# Side-chain requirements for a minibinder against an Actinosynnema head-to-tail stopper

The site considered here, on the head-to-tail stopper from Actinosynnema, mixes arginines and acidic residues with prolines and aromatic rings, spread mainly over strands and loops. A helical binder must cover the nonpolar groups without stranding the charges between them. Every structure and binding outcome below is a prediction, with no affinity measurement to support it.

Target sequence: MGRPRFDREVCVSRPGPLSPTPDLVTGQPVNLPPVNTDGWASIRQRTTTNLGSSTESTTTTVTLHDGLFEPALAPALVDRATVVDHTTGERYEVDGQPAPRGPFVAAALRQVSDMQEVQP

Starting 84-residue binder: DNGMTEKERTEYIHREGMPVVEELVKELDDPQLKKDTLELAKEFVKEGDAEWFVPLIYYIIRVLRKAGKKKAADRLEKKLEAIQ

This is the structural model for those sequences.
């Protein structure tokens, strides 16, 4: 595990653009397939808030992360994009609008605990 | 960690790492990348951020390798590893 390094390979998936053709069954708008972009990032865990956050359990753990992403990932880094860390398999969702930071794009991340990846 | 405080470790990393940053930017060809790298490194020092200070250096080393400056990248990576 250790310290964050800028050698993690990630996949950033943004929702595809809206299809010009709605779903033929439901008549509802549908998006084209997600767009995936691979690149390099550094993701770190921030200090979590331990007090005053629980409403449904004894304590709600708020796990906050943020990341620095190489500039090639900028077009994919939109609010609610999914970030998968290929090294660990951990999944994140971009939380809010990413912003430039030096040579990088900075984004706040919310860790996604739902691990419904392919089963053997 | 061997009993070093977080503050002491941060100060050590910044003190030893800033010369590496200065050498790195001298090897870069892109003036904007030089500027952005130096400014961000100084910002991390001001904020007391050792956690992204090191990743910044690794990123620029990768840029040097992709630009064909393998000898400089190897030398500077060795210096960075000696800090850690």
């Amino acid at each position: 595990m250790g310290r964050p390094r800028f050698d993690r390979e990630v996949c950033v998936s943004r929702p595809g653009p809206l299809s010009p053709t709605p779903d033929l069954v439901t008549g509802q708008p549908v998006n084209l397939p997600p767009v995936n972009t691979d690149g390099w990032a550094s993701i770190r865990q921030r200090t979590t808030t331990n007090l005053g956050s629980s409403t449904e359990s004894t304590t709600t753990t708020v796990t906050l992360h943020d990341g620095l992403f190489e500039p090639a990932l900028a077009p994919a880094l939109v609010d609610r994009a999914t970030v998968v860390d290929h090294t660990t398999g951990e999944r994140y969702e971009v939380d809010g609008q990413p912003a430039p930071r030096g040579p990088f794009v900075a984004a706040a991340l919310r860790q996604v605990s739902d691990m419904q990846e392919v089963q053997p | 960690d061997n009993g070093m405080t977080e503050k002491e470790r941060t100060e050590y990393i910044h003190r030893e790492g800033m010369p590496v940053v200065e050498e790195l930017v001298k090897e870069l060809d892109d003036p904007q990348l030089k500027k952005d790298t130096l400014e961000l490194a100084k910002e991390f020092v001001k904020e007391g951020d050792a956690e992204w200070f090191v990743p910044l250096i690794y990123y620029i080393i990768r840029v040097l390798r992709k630009a064909g400056k393998k000898k400089a990248a190897d030398r500077l990576e060795k210096k960075l590893e000696a800090i850690q």

Helix 2 of the binder lies along target Arg101 to Phe104, while helix 3 reaches target Arg5, Phe6, Ser42 and Arg44. Each candidate is compared with the parent, the best design up to that point. Substitutions always refer to the binder, and target residues are identified as such.

1. Leu40Asn + Phe44Tyr sharply decreases predicted affinity. In the parent, these helix 2 residues both touch target Arg101, and Leu40 also covers target Gly102, Pro103 and Phe104. The candidate has no reliable bound structure, so the loss cannot be traced to either substitution.

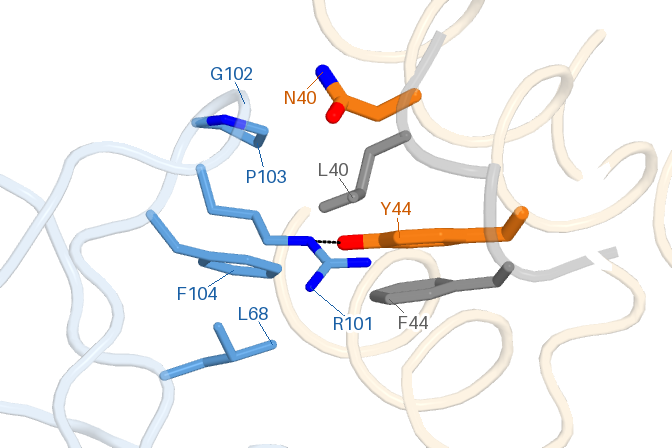
Leu40Asn + Phe44Tyr beside target Arg101 to Phe104, with old side chains gray, new ones orange and target residues blue. The close-ups each come from a single predicted structure, whose polar contacts are dashed; some don't hold up in repeat predictions, and the text doesn't count them.

2. Asp36Ser + Tyr59Gln is predicted to be neutral, and the parent stays. The shorter Ser36 loses target Pro103 and only grazes target Gly102. On helix 3, Gln59 gives up target Glu70 but keeps target Phe6 and Phe104 and hydrogen-bonds to the target Pro103 backbone, which may compensate.

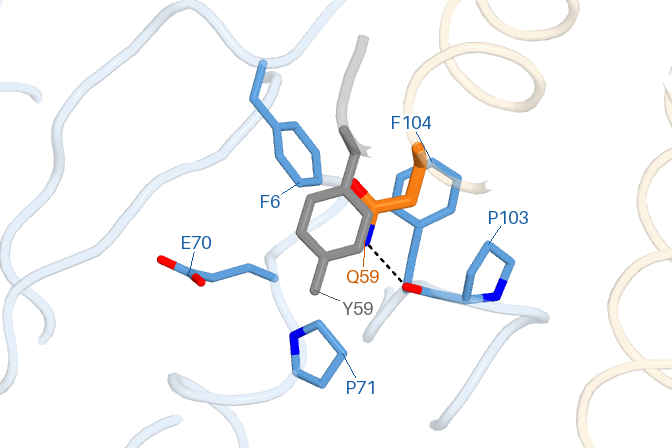
Tyr59Gln among target Phe6, Glu70, Pro103 and Phe104.

3. With Gly3Asn + Ile61Leu, predicted binding is stronger, and both are carried forward. Neither position, in helices 1 and 3 respectively, holds a steady target contact before or after. Binder Pro55 gains target Pro4 and Tyr59 gains target Pro103, suggesting an indirect adjustment of the fit.

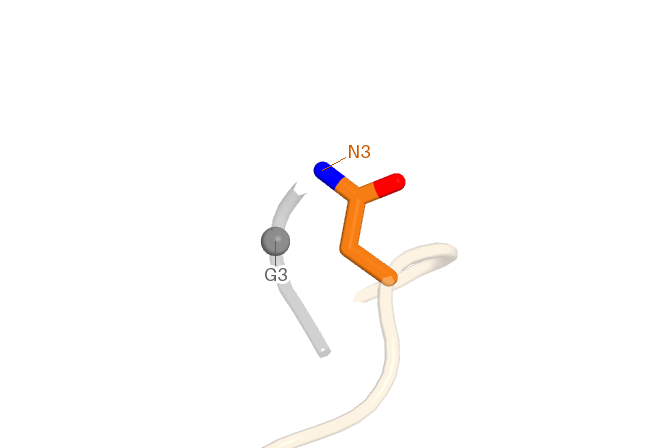
Gly3Asn, with the old binder superposed on the new pose and no target residue near enough to draw.

4. His14Leu + Phe44Tyr is predicted to be deleterious. Position 14, in helix 1, has no lasting contact, and either ring at 44 only brushes target Leu68 and Arg101. Binder Trp52 trades packing on target Gly67 for target Ser42, which hardly explains the decline.

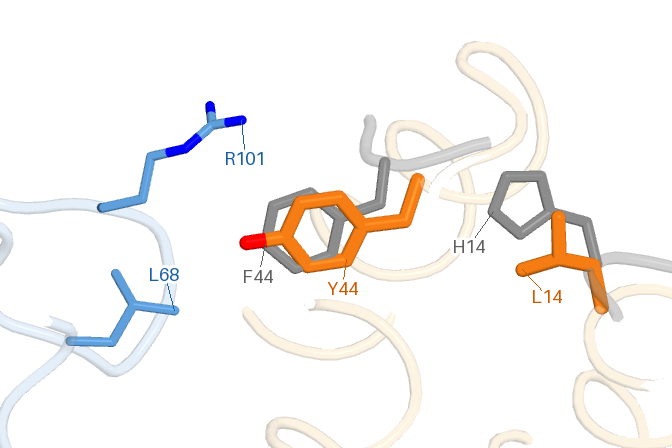
Phe44Tyr + His14Leu, shown with target Leu68 and Arg101.

5. Predicted affinity decreases steeply with Glu47Tyr + Arg62Val, and no dependable pose emerges. Glu47, on helix 2, forms a salt bridge with target Arg101 in the parent. Arg62, on helix 3, hydrogen-bonds to the target Phe6 backbone and rests on target Trp40. Tyrosine lacks the charge and valine the side-chain donor, so either loss could matter.

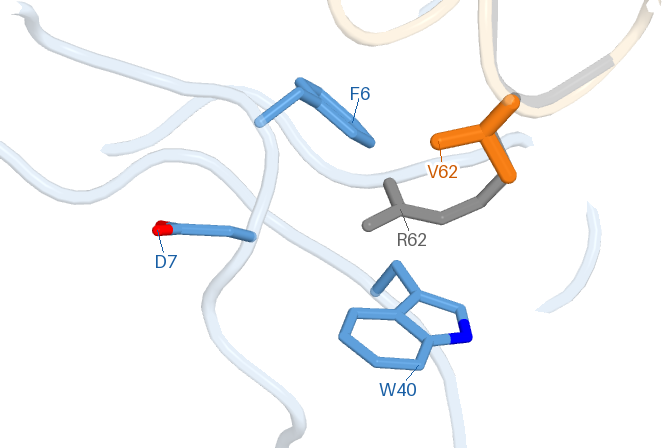
Arg62Val, placed on the earlier pose, near target Phe6, Asp7 and Trp40.

6. Leu40Trp + Glu43Met gives weaker predicted binding. The bulky indole meets target Gly102 and Pro103 but loses leucine's contacts with target Arg101 and Phe104. Uncharged Met43, also on helix 2, forfeits a salt bridge to target Arg101. Binder Asp49 switches to that arginine from target Arg44, so the charge pairing is disturbed more widely.

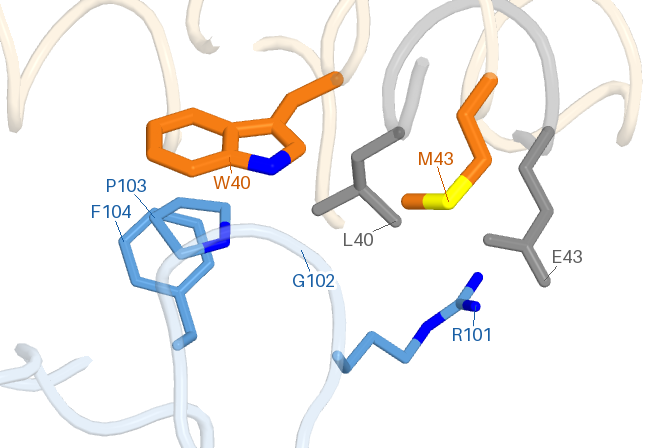
Leu40Trp + Glu43Met against target Arg101 to Phe104.

7. Leu40Asn + Pro55Val is predicted to be beneficial and becomes the parent. Asn40 settles on target Gly102 and Pro103, releasing target Arg101 and Phe104. Where proline meets target Pro4 and Arg5, Val55 meets target Arg5, Phe6 and Ser42. Valine offers a branched nonpolar surface and restores a backbone NH within helix 3, a plausible but not isolated source of the gain.

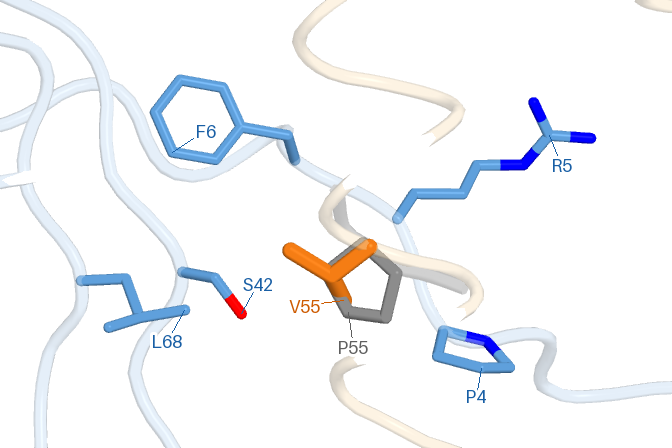
Pro55Val among target Pro4, Arg5, Phe6, Ser42 and Leu68.

8. For Asp36Gln + Asn40Tyr, predicted affinity decreases. Gln36 preserves the packing on target Gly102 and Pro103, whereas Tyr40 exchanges target Pro103 for target Arg101. Binder Trp52 loses its hydrogen bond to target Ser42, although Tyr58 gains one to target Arg5. Together with candidate 6, this suggests that large rings fit poorly at 40.

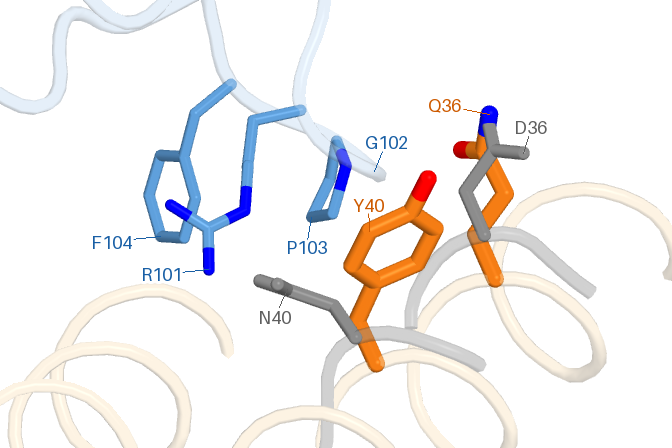
Asn40Tyr + Asp36Gln alongside target Arg101 to Phe104.

9. Phe44Gln + Glu51Ile weakens predicted binding. Glutamine scarcely reaches target Arg101, against which the phenyl ring packs. On helix 3, Ile51 touches target Pro4 but cannot replace glutamate's salt bridge to target Arg44. The new nonpolar contact apparently fails to repay these losses.

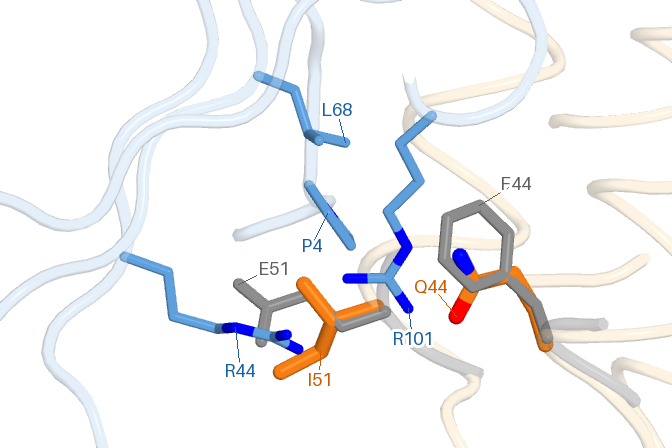
Glu51Ile + Phe44Gln with target Pro4, Arg44, Leu68 and Arg101.

10. Glu47Arg + Leu56Phe is predicted to be strongly deleterious. The salt bridge to target Arg101 gives way to two neighbouring positive charges, which probably repel. Phe56, on helix 3, retains leucine's partners, target Pro103 and Phe104, but binder Asp36 loses target Gly102 and Pro103, so crowding may contribute too.

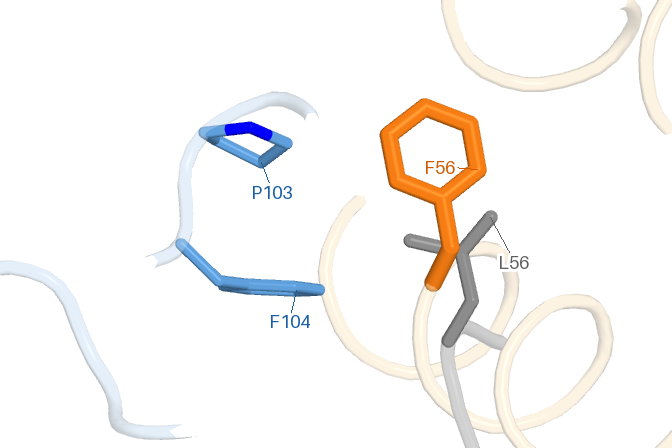
Leu56Phe facing target Pro103 and Phe104.

11. Under Phe44Gln + Tyr59Met, predicted binding is much weaker and the pose is uncertain. Two rings disappear together, one from target Arg101 and one from target Phe6, Pro103 and Phe104. Flexible side chains may reproduce that flat packing poorly, although candidate 2 shows that position 59 can do without a ring.

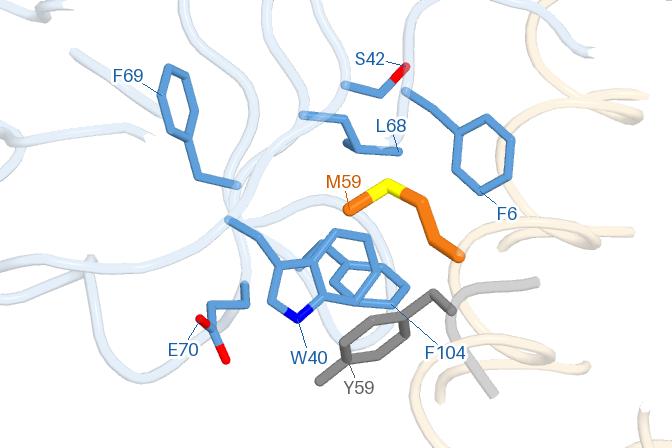
Tyr59Met amid target Phe6, Trp40, Ser42, Leu68, Phe69, Glu70 and Phe104.

12. Asn40Gly + Leu56Phe lowers predicted affinity greatly. Glycine, which has no side chain and tends to destabilize helices, loses target Pro103 and hardly meets target Gly102. Phe56 again keeps target Pro103 and Phe104, while binder Tyr59 slips off that proline. Both Phe56 candidates fare badly, but each carries another plausible cause.

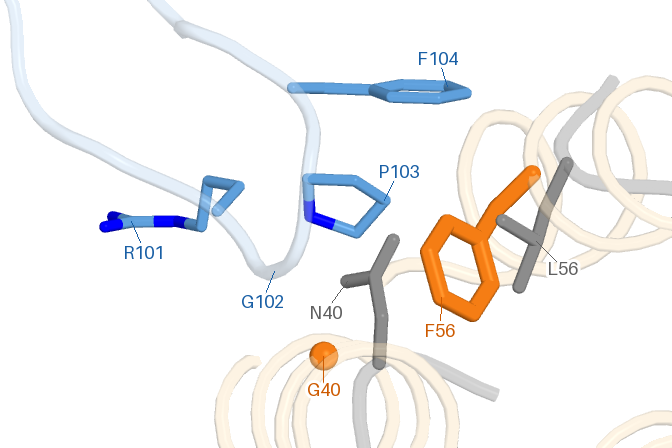
Leu56Phe + Asn40Gly next to target Arg101 to Phe104.

13. Asn40Asp + Leu56Lys is predicted to be highly deleterious, leaving no trustworthy complex. The parent's residues cover target Gly102, Pro103 and Phe104 between them. Placing two charges against this largely nonpolar patch would probably strip them of water with little in return.

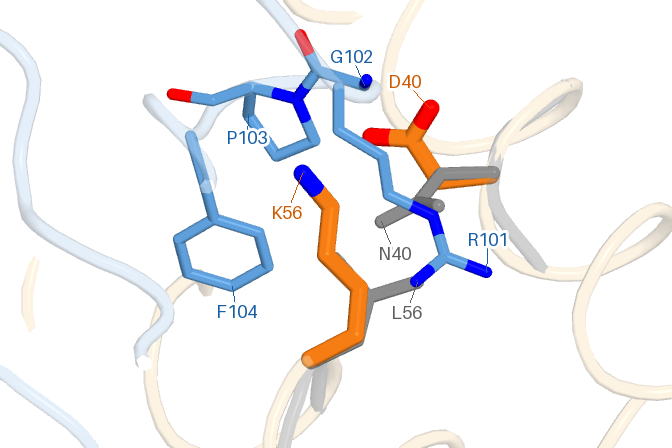
Asn40Asp + Leu56Lys, overlaid on the earlier pose, beside target Arg101 to Phe104.

14. Phe44Gln + Tyr59Val brings a large decrease in predicted affinity, and the binder cannot be placed with confidence. The ring against target Arg101 is again removed, and valine is probably too short to span target Phe6, Pro103 and Phe104 as tyrosine does.

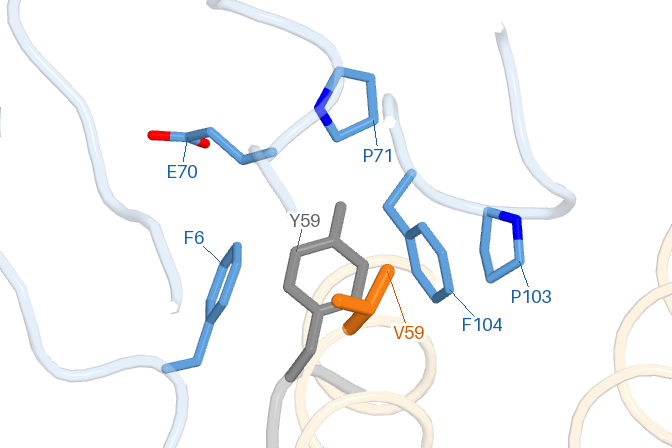
Tyr59Val with target Phe6, Glu70, Pro71, Pro103 and Phe104.

15. Predicted binding is far weaker with Asn40Lys + Glu51Lys. Lys40 keeps target Pro103 but loses target Gly102, and Lys51 touches target Pro4 instead of pairing with target Arg44. The hydrogen bond from binder Trp52 to target Ser42 also goes. Added positive charge seems ill suited to this arginine-rich surface.

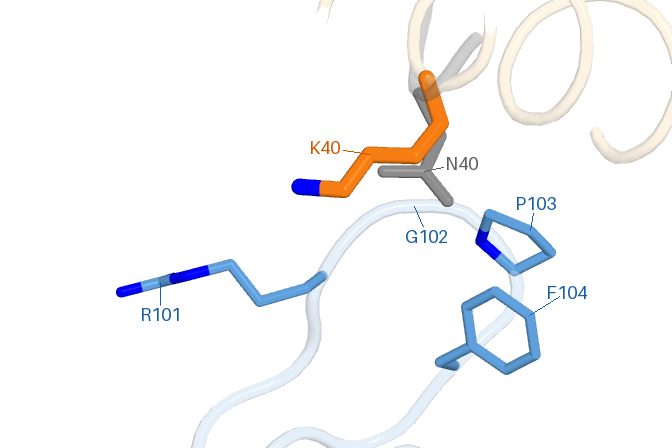
Asn40Lys near target Arg101 to Phe104.

16. Phe44Tyr + Leu80Ile increases predicted affinity, and both enter the parent. Tyr44 packs on target Arg101 as phenylalanine does, and position 80, in helix 4, remains without steady target contact. Binder Trp52 gains target Arg101 while losing target Gly67 and its bond to target Ser42, and binder Lys66 forms a salt bridge with target Glu70. Since Tyr44 also appears in candidates 1 and 4, its value presumably depends on context.

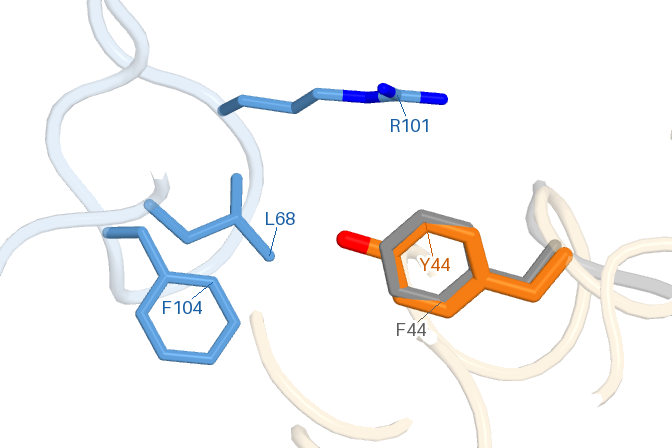
Phe44Tyr beside target Leu68, Arg101 and Phe104.

17. Val54Ile + Leu76Ile leaves predicted affinity essentially unchanged and is not retained. Both side chains at 54, on helix 3, rest on target Pro4, and position 76, in helix 4, has no steady contact either way. These conservative exchanges add no partner of their own, though a few contacts shift elsewhere.

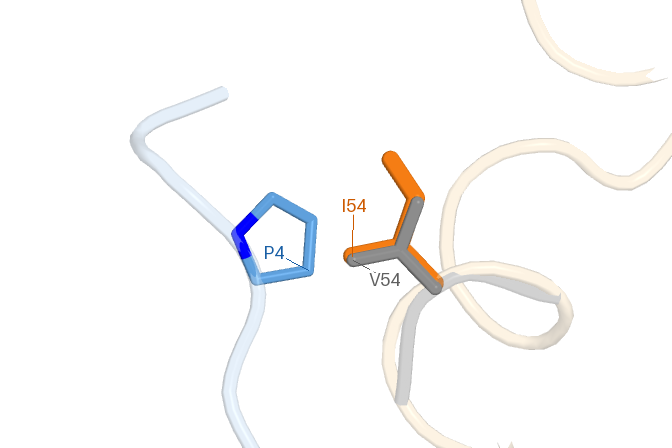
Val54Ile against target Pro4.

18. With Val54Ile + Tyr59Ser, predicted affinity decreases drastically and no credible pose remains. The parent's Tyr59 touches target Phe6, Glu70, Pro71, Pro103 and Phe104, a surface that serine is too small to cover. Because Ile54 is tolerated in candidate 17, Ser59 is the likelier cause.

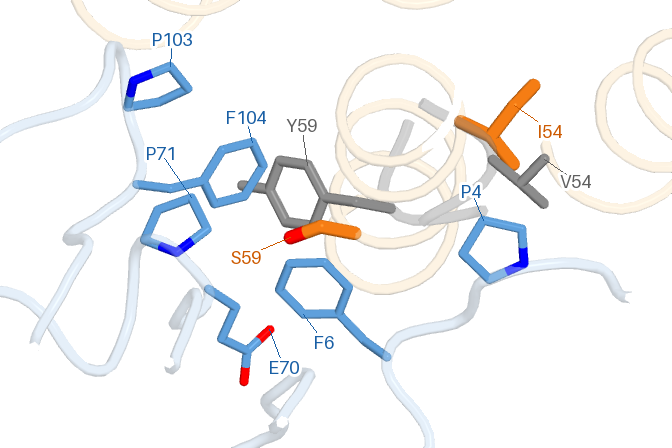
Tyr59Ser + Val54Ile with target Pro4, Phe6, Glu70, Pro71, Pro103 and Phe104.

Candidate 16 is the best design overall, with a confidently modelled interface and much stronger predicted binding than the start. It carries Gly3Asn + Leu40Asn + Phe44Tyr + Pro55Val + Ile61Leu + Leu80Ile.

Final sequence: DNNMTEKERTEYIHREGMPVVEELVKELDDPQLKKDTLENAKEYVKEGDAEWFVVLIYYILRVLRKAGKKKAADRLEKKIEAIQ

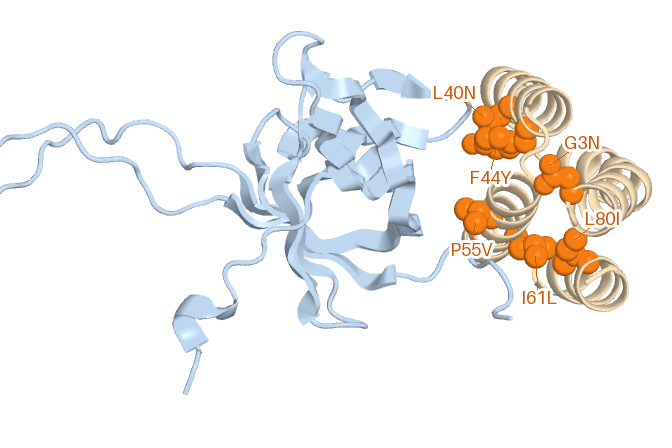
The final complex, with the target pale blue, the binder pale orange and side chains that differ from the start as orange spheres.

The predictions favor a binder with a nonpolar centre and matched charges around it, although paired substitutions make each preference an inference. Helix 3 carries the centre: Val55 on target Pro4, Phe6 and Ser42, Leu56 on target Pro103 and Phe104, and Tyr59 spanning target Phe6 and Phe104. Binder Trp52, never varied, covers target Arg44, Asp66, Leu68 and Arg101. On helix 2, the preference is for a modest uncharged residue such as asparagine at 40 and an aromatic ring at 44.

At the rim, the favored design pairs Glu47 with target Arg101, Asp49 and Glu51 with target Arg44, Glu81 with target Arg3 and Arg5, and Lys66 with target Glu70, while Arg62 bonds to the target Phe6 backbone. The predictions disfavor removing or reversing the acids at 47 and 51, placing large rings, glycine or charges at 40, putting phenylalanine or lysine at 56, and using short side chains at 59.